An arginine juts from a loop of the target, a bacterial NADPH-dependent F420 reductase, at a site that also offers polar side chains, exposed backbone and a hydrophobic patch. The binder is a 67-residue minibinder. All structures and outcomes here are model predictions, and none comes from an experiment.

Target sequence: MNIAFIGHGNVGGALVRALARHGHRIVIGVRDGGSASADALASQLDAVSVLPAAQAVAGSEMVFLATPFQAVEDALSGLPLAGRLLVDCTNPVGPGLTHGLDSRMSGSEQLQQLLPDAKVLKAFTVYGFENFDDNRYPGYGELRPGMFFCGDDAAAKSILAGLLQELGWEPVDCGGLDTALQLEHMTLLWIKMARLRGDGSRFTWARLRR

Starting binder: MSREEKIKKILKQLAVSAEAEIYSKDEIEEAFDYFMDSNKDDEEVKKILIEEKKEILKQLGLDDEEE

Modelled complex:
């Protein structure tokens, strides 16, 4: 699959590495002035290249958004996102680990309002980036860590679910984009446990079913 | 809220996210590059962005310009 990334830091970089290992073609979209960190990441990986963001998006089947949440509007300005699958990997965080939009609206719903013709999905959140680099938890048989996602476009969600399985996740479809706010609060819980309480990053969630 | 106040509110959230180890130094700097591009014609806002970036990196122990 041809995949563009807007944002290649902790989350975006981990996902670039994971997807490249599974044979996807990745283009890191950067500002017109370029990015030394993007070039460095691409140089370490086969199938990863760097282009200006608009060109990266134009040539892609799917776009991953993994900038800091606060930079989303500026990073996406002028990009040809209409009709494209847009995976929102951003995390709205406010002071005291409150939600960055005061729990009134998800970042994904705000993104969908900004881009009414894009097919917005919320995914690759809930956990810190360390689990996107390595999601292996041996000793649990066939149980896989859950990747919780949501969105309104059924075909887009089907494509994402296949990608999640390929990457070793249990895909957990949480419904429409109106569920994104709950997923963003799951991320706040994980951050509080892993980072503030000091439990470390080596845990995920699994959905046990009977 | 003034443009400057909106920018300072956004930067406060970015600093909190970085303090929670969500963002690396490179991500913080990239976000500021986006903010600078979006405000390229506003010298007062650009001055605020430059000053606030230095403060955020200093508060997080990520500055490498001064000792």
């Amino acid at each position: 699959m041809n995949i563009a990334f807007i944002g290649h830091g902790n989350v975006g970089g981990a996902l670039v590495r994971a997807l490249a290992r599974h044979g996807h073609r990745i283009v890191i979209g950067v500002r017109d002035g370029g990015s030394a960190s993007a070039d460095a990441l691409a140089s370490q990986l086969d199938a990863v290249s760097v282009l200006p963001a608009a060109q990266a998006v134009a040539g892609s089947e799917m776009v991953f958004l993994a900038t800091p949440f606060q930079a989303v509007e500026d990073a996406l300005s002028g990009l040809p996102l209409a009709g494209r699958l847009l995976v929102d990997c951003t995390n709205p965080v406010g002071p005291g680990l409150t939600h960055g939009l005061d729990s009134r609206m998800s970042g994904s719903e705000q993104l969908q309002q900004l881009l009414p013709d894009a097919k917005v999905l919320k995914a690759f959140t809930v956990y810190g980036f360390e689990n996107f680099d390595d999601n292996r938890y041996p000793g649990y048989g066939e149980l896989r860590p859950g990747m919780f996602f949501c969105g309104d476009d059924a075909a887009a969600k089907s494509i994402l679910a296949g990608l999640l399985q390929e990457l070793g996740w249990e895909p957990v479809d949480c419904g429409g984009l109106d569920t994104a706010l709950q997923l963003e609060h799951m991320t706040l819980l994980w951050i509080k446990m892993a980072r503030l309480r000091g439990d470390g990053s080596r845990f995920t969630w699994a959905r046990l079913r009977r | 809220m003034s443009r400057e106040e909106k920018i300072k509110k956004i930067l406060k959230q970015l600093a909190v996210s970085a303090e929670a180890e969500i963002y690396s130094k490179d991500e913080i700097e990239e976000a500021f590059d986006y903010f600078m591009d979006s405000n390229k014609d506003d010298e007062e806002v650009k001055k605020i962005l430059i000053e606030e970036k230095k403060e955020i990196l200093k508060q997080l122990g990520l500055d490498d310009e001064e000792e």

Each trial makes a swap in the reference, the best binder so far, which is initially the starting design.

## Trial 1: Ser17Asp

How does Ser17Asp fare against the reference? It is predicted to fare far worse. Ser17, in the binder's first helix, only grazes target Gln70 and Val93, and the variant cannot be placed reliably. There may be too little room or water here for a charged group.

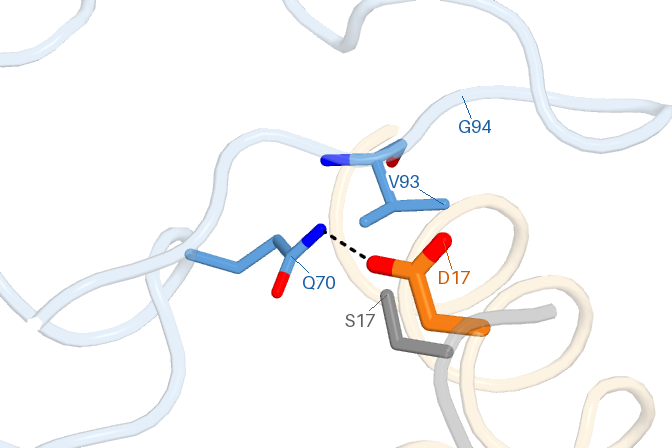
Ser17Asp, with the old side chain gray, the new one orange, and target Gln70, Val93 and Gly94 blue. Here and below, any dashes link polar atoms that lie close in one sampled model; the description keeps to bonds found in a majority of the models.

## Trial 2: Asp37Pro

Is Asp37Pro better, worse or the same? Far worse, by prediction. Asp37, in the binder's second helix, forms a salt bridge with target Arg31, while the variant finds no convincing binding position. Proline both removes the charge and tends to break helices, so either could be responsible.

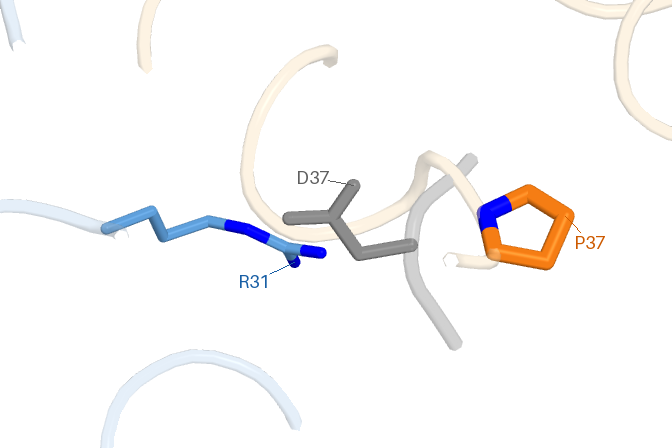
Asp37Pro beside target Arg31.

## Trial 3: Phe35Tyr

How does Phe35Tyr stack up? It falls behind on predicted binding. Phe35, in the second helix, rests against target Gln70 and Ala71. Tyrosine keeps these contacts, reaches target Asp74 and hydrogen-bonds to the Gln70 backbone. These gains do not explain the decline.

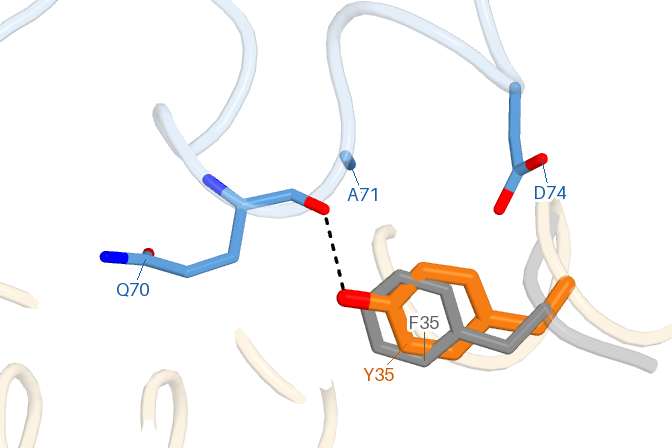
Phe35Tyr with target Gln70, Ala71 and Asp74.

## Trial 4: Glu21Leu

Is Glu21Leu an improvement or a regression? It is a large predicted improvement and becomes the reference. Glu21, ending the first helix, hardly meets target Asn10 and Arg195, whereas leucine nestles against target Asn91, Val93 and Ile191. This largely nonpolar patch probably suits a hydrocarbon better than a carboxylate.

Binder Gln13 and Ser17 also gain hydrogen bonds to target Gln70, and the binder's Ala20 backbone bonds to target Arg195. Binder Ile22 gives up its hold on Val93 and Ile191.

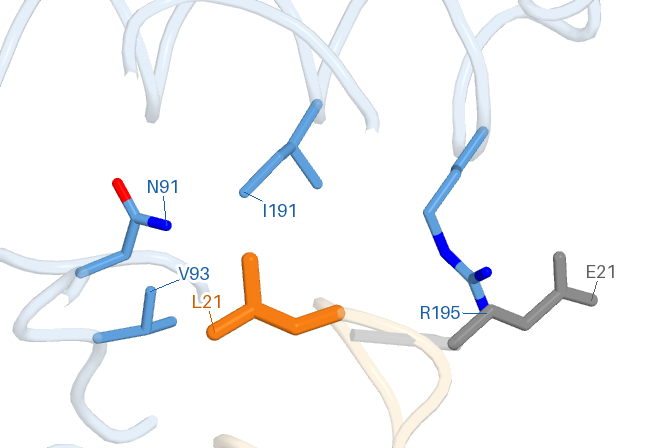
Glu21Leu with target Asn91, Val93, Ile191 and Arg195.

## Trial 5: Asp33Leu

How does Asp33Leu fare? Far worse, in the model. This second-helix position still lies against target Arg31, but its salt bridge is gone, suggesting that the charge matters. Distant contacts also slip, including that of binder Leu21 with target Asn91.

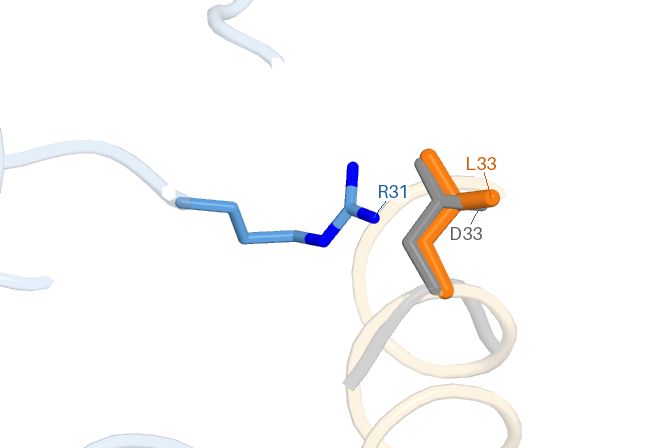
Asp33Leu beside target Arg31.

## Trial 6: Ala20Tyr

Is Ala20Tyr better, worse or the same? It is predicted to be much worse. Late in the first helix, tyrosine keeps alanine's backbone bond to target Arg195 and adds contacts with target Val93, Leu97, Ile191 and Leu196. However, binder Leu21 loses target Asn91 and Val93, so the ring may crowd out its neighbour.

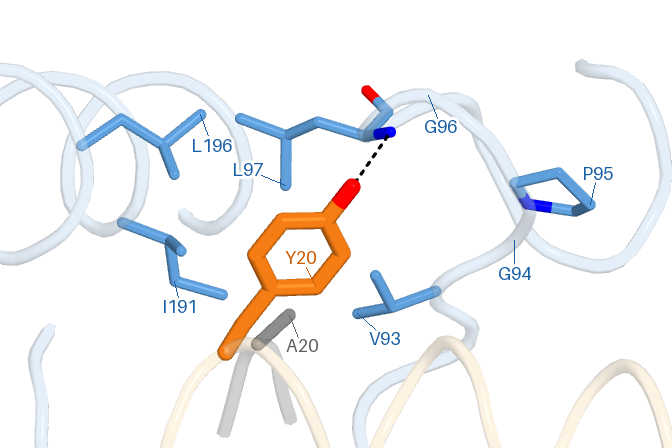
Ala20Tyr with target Val93 through Leu97, Ile191 and Leu196.

## Trial 7: Glu19His

How does Glu19His stack up against the reference? Far behind, by prediction. Neither side chain at this first-helix position keeps a lasting target contact, so the cause is unclear. It may be indirect, since binder Gln13 and Ala20 lose hydrogen bonds and binder Leu21 leaves target Asn91.

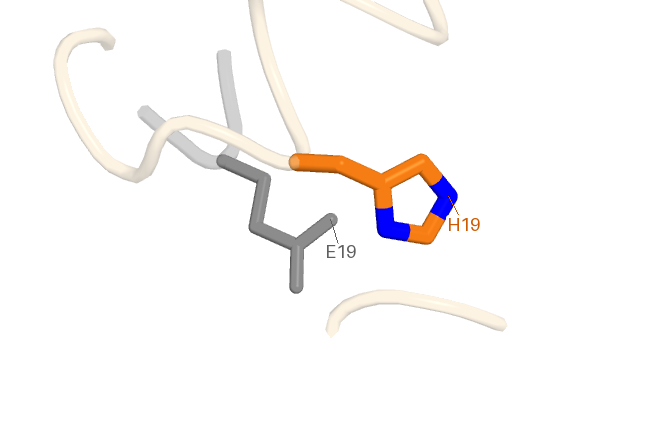
Glu19His, with no target residue near enough to draw.

## Trial 8: Ser17Pro

Is Ser17Pro an improvement or a regression? It is a large predicted regression. Binder Ser17 now hydrogen-bonds to target Gln70 and the target's Val93 backbone, while the variant has no dependable placement. Proline lacks the hydroxyl and may kink the helix. Together with Ser17Asp, this suggests a need for a small, neutral hydrogen-bond donor.

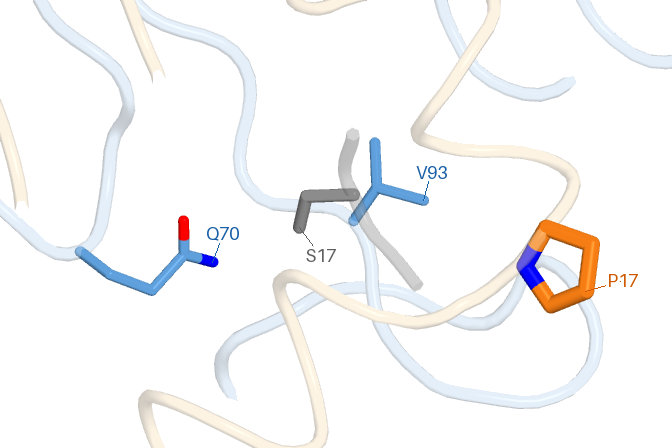
Ser17Pro, overlaid on the earlier design's pose, with target Gln70 and Val93.

## Trial 9: Ile22Pro

How does Ile22Pro fare? It fares better in the prediction and joins Leu21 in the reference. In the loop between the helices, proline keeps isoleucine's backbone bond to target Asn10 and its contact with target Arg195. The binder's Leu21 backbone gains a bond to Arg195, and binder Tyr23 bonds to the target's Phe69 backbone. Proline may stiffen the loop in a useful shape.

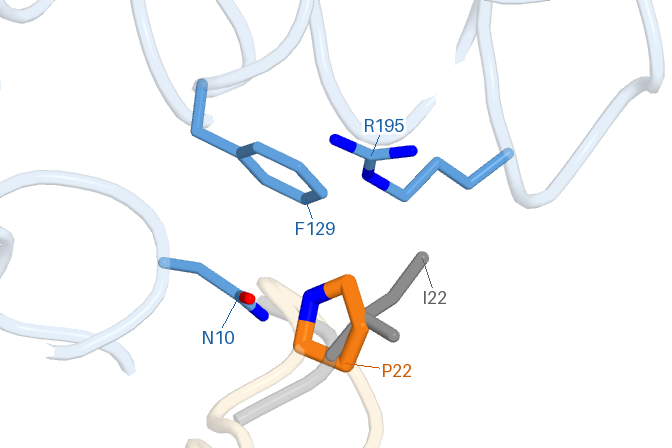
Ile22Pro with target Asn10, Phe129 and Arg195.

## Trial 10: Ala20Val

Is Ala20Val better, worse or the same? Predicted binding is about the same, so alanine stays. In this reference, binder Ala20 only brushes the target. Valine touches target Ile191 and makes a backbone bond to target Arg195. The position seems to tolerate modest bulk, though tyrosine was apparently too much.

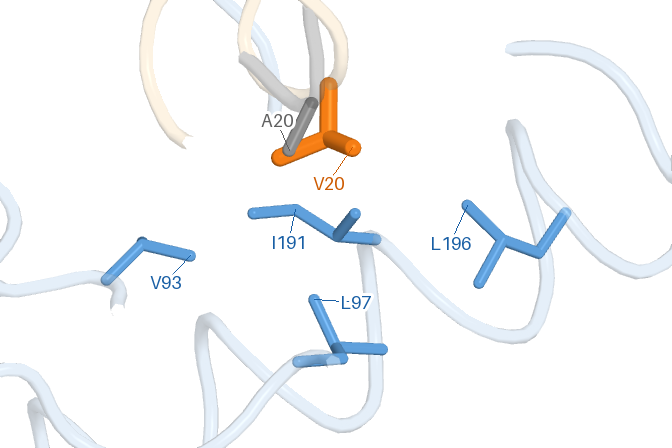
Ala20Val with target Val93, Leu97, Ile191 and Leu196.

## Trial 11: Gln13Tyr

How does Gln13Tyr stack up? It is modelled as roughly level and is not kept. Gln13, in the first helix, hydrogen-bonds to target Gln70 and the target's Gly100 backbone. Tyrosine bonds to target Asp102 instead and spreads over target Gly94 and Pro95, plausibly an even trade.

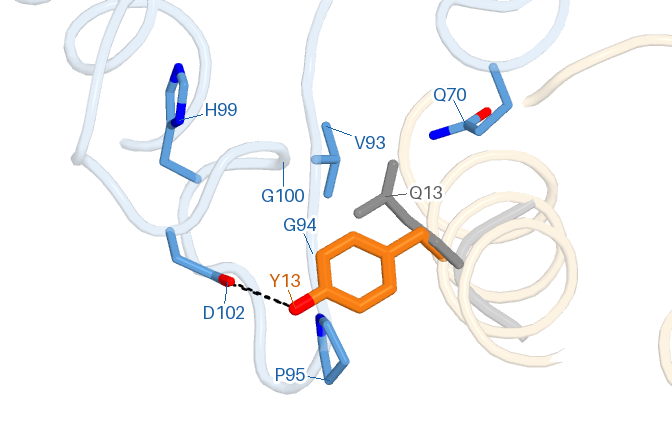
Gln13Tyr with target residues including Gln70, Gly94, Pro95, Gly100 and Asp102.

## Trial 12: Glu27Leu

Is Glu27Leu an improvement or a regression? The model predicts a large regression. Glu27, early in the second helix, lies against target Gly9 and Pro68 and hydrogen-bonds to the target's Asn10 backbone. With leucine, no trustworthy complex emerges, perhaps because that backbone is left without a polar partner.

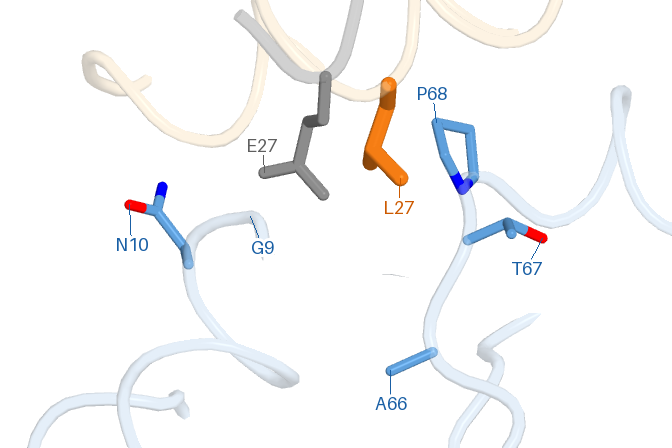
Glu27Leu, overlaid on the earlier design's pose, with target Gly9, Asn10 and Ala66 through Pro68.

## Trial 13: Val16Leu

How does Val16Leu fare? About equally, by prediction, and valine stays. In the first helix, Val16 covers target Gly94 and Pro95, while leucine meets only Pro95. The extra length seems to find nothing more to grip.

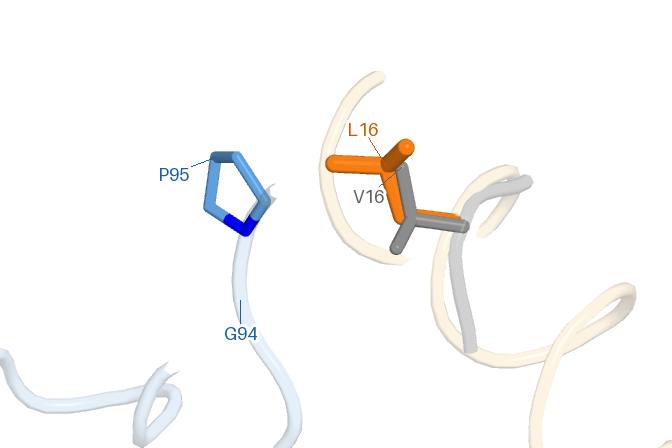
Val16Leu beside target Gly94 and Pro95.

## Trial 14: Tyr34Phe

Is Tyr34Phe better, worse or the same? Computed binding is much the same, so tyrosine remains. From the second helix, either ring sits against target Arg31, Asp74 and Ala75, suggesting that the hydroxyl adds little.

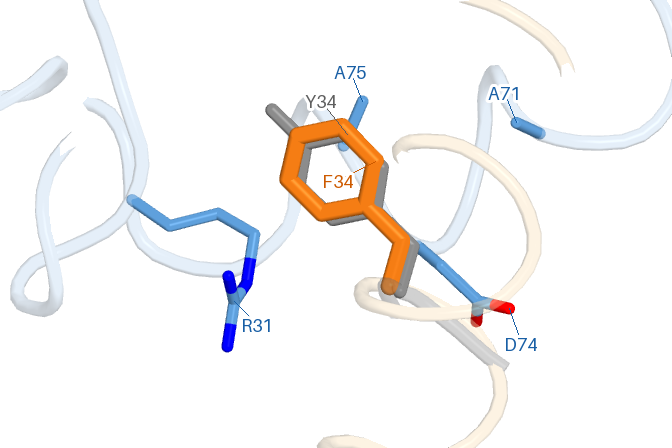
Tyr34Phe with target Arg31, Ala71, Asp74 and Ala75.

## Trial 15: Tyr23Thr

How does Tyr23Thr stack up? It lands far behind in the prediction. From the binder's loop, Tyr23 leans on target Pro68 and hydrogen-bonds to the target's Phe69 backbone. Threonine merely skims target Asn10, probably being too short for either role. Binder Gln13 and Leu21 lose hydrogen bonds as well.

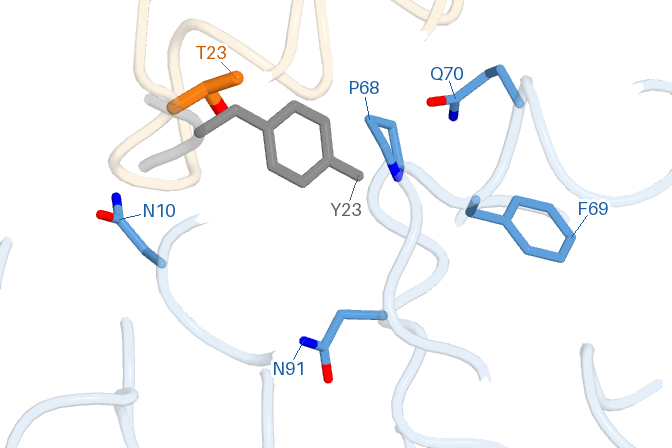
Tyr23Thr with target Asn10, Pro68, Phe69, Gln70 and Asn91.

## Trial 16: Ser38Arg

Is Ser38Arg an improvement or a regression? Neither, as it is predicted to perform on par, and serine stays. At this second-helix position, a hydrogen bond to target Asp74 becomes a salt bridge. Any gain may be offset as binder Ala31 leaves target Pro68 and binder Phe35 leaves target Ala71.

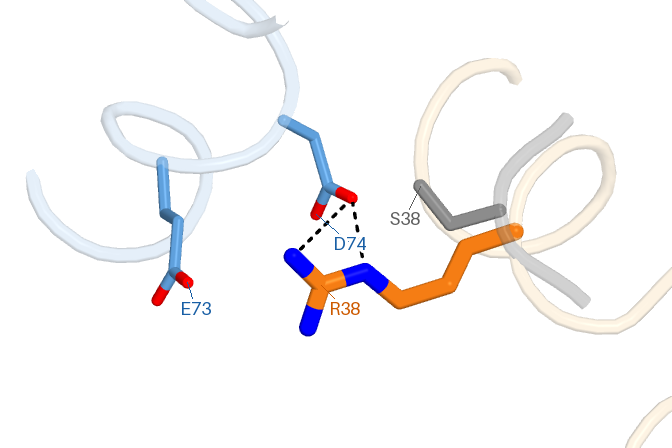
Ser38Arg beside target Glu73 and Asp74.

## Trial 17: Asp33Glu

How does Asp33Glu fare? About equally in the model, leaving the reference unchanged. Both acids lie against target Arg31 and form the salt bridge. Set beside Asp33Leu, this suggests that charge matters more than length.

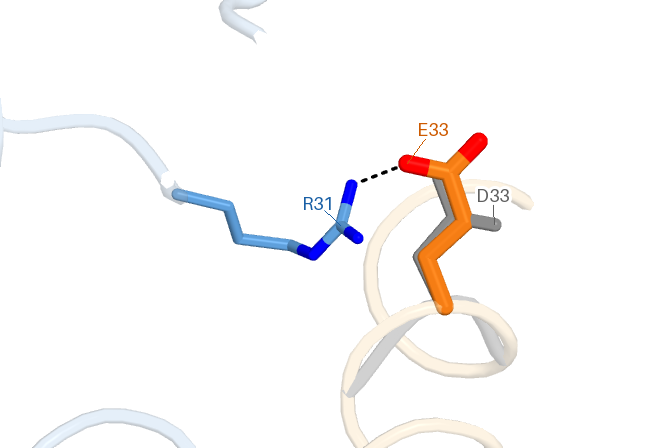
Asp33Glu beside target Arg31.

## Trial 18: Asp26Ala

Is Asp26Ala better, worse or the same? It is predicted to be about the same and is not carried forward. Asp26, near the start of the second helix, touches target Ser37, which alanine scarcely reaches. That contact appears dispensable.

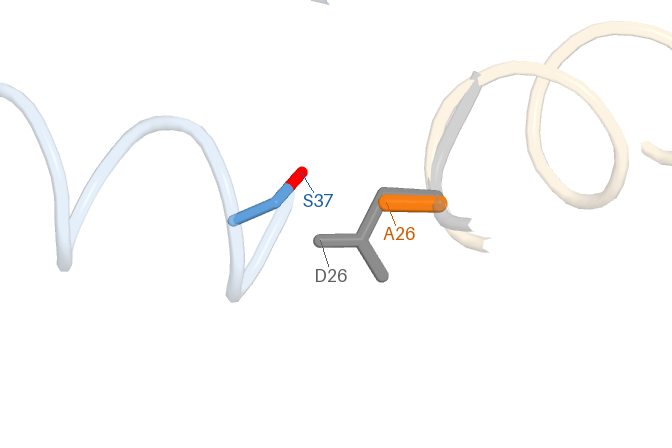
Asp26Ala beside target Ser37.

## What the predictions favor

The best design carries Glu21Leu and Ile22Pro. It is predicted to bind far better than the start, with a confidently modelled interface.

Final binder: MSREEKIKKILKQLAVSAEALPYSKDEIEEAFDYFMDSNKDDEEVKKILIEEKKEILKQLGLDDEEE

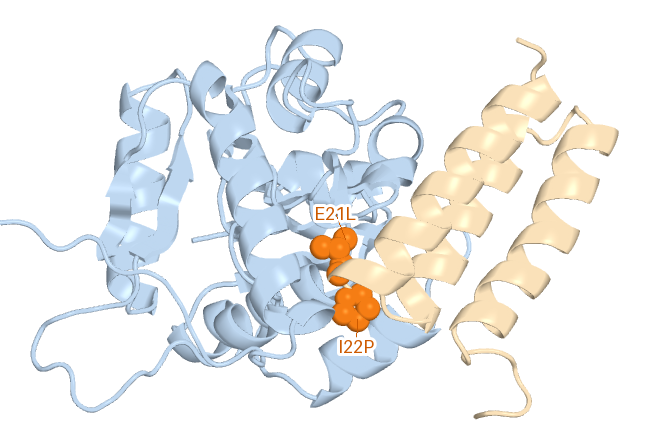
The final complex, with the target pale blue, the binder pale orange and the changed side chains as orange spheres.

The predictions favor a binder with leucine at 21 against target Asn91, Val93 and Ile191, followed by proline at 22. They favor side chains that hydrogen-bond to the target's backbone: a small serine at 17 for Val93, a long aromatic tyrosine at 23 for Phe69, and glutamate at 27 for Asn10. Target Arg31 is best met by an acid at 33 and probably at 37, where only proline was tried.

Binder positions 13, 16, 26, 34 and 38 tolerate the swaps tried, while 19 does better as glutamate than histidine. The predictions argue against proline at helical positions 17 and 37, aspartate at 17, tyrosine at 20 or 35, a short side chain at 23, and leucine in place of the acids at 27 and 33.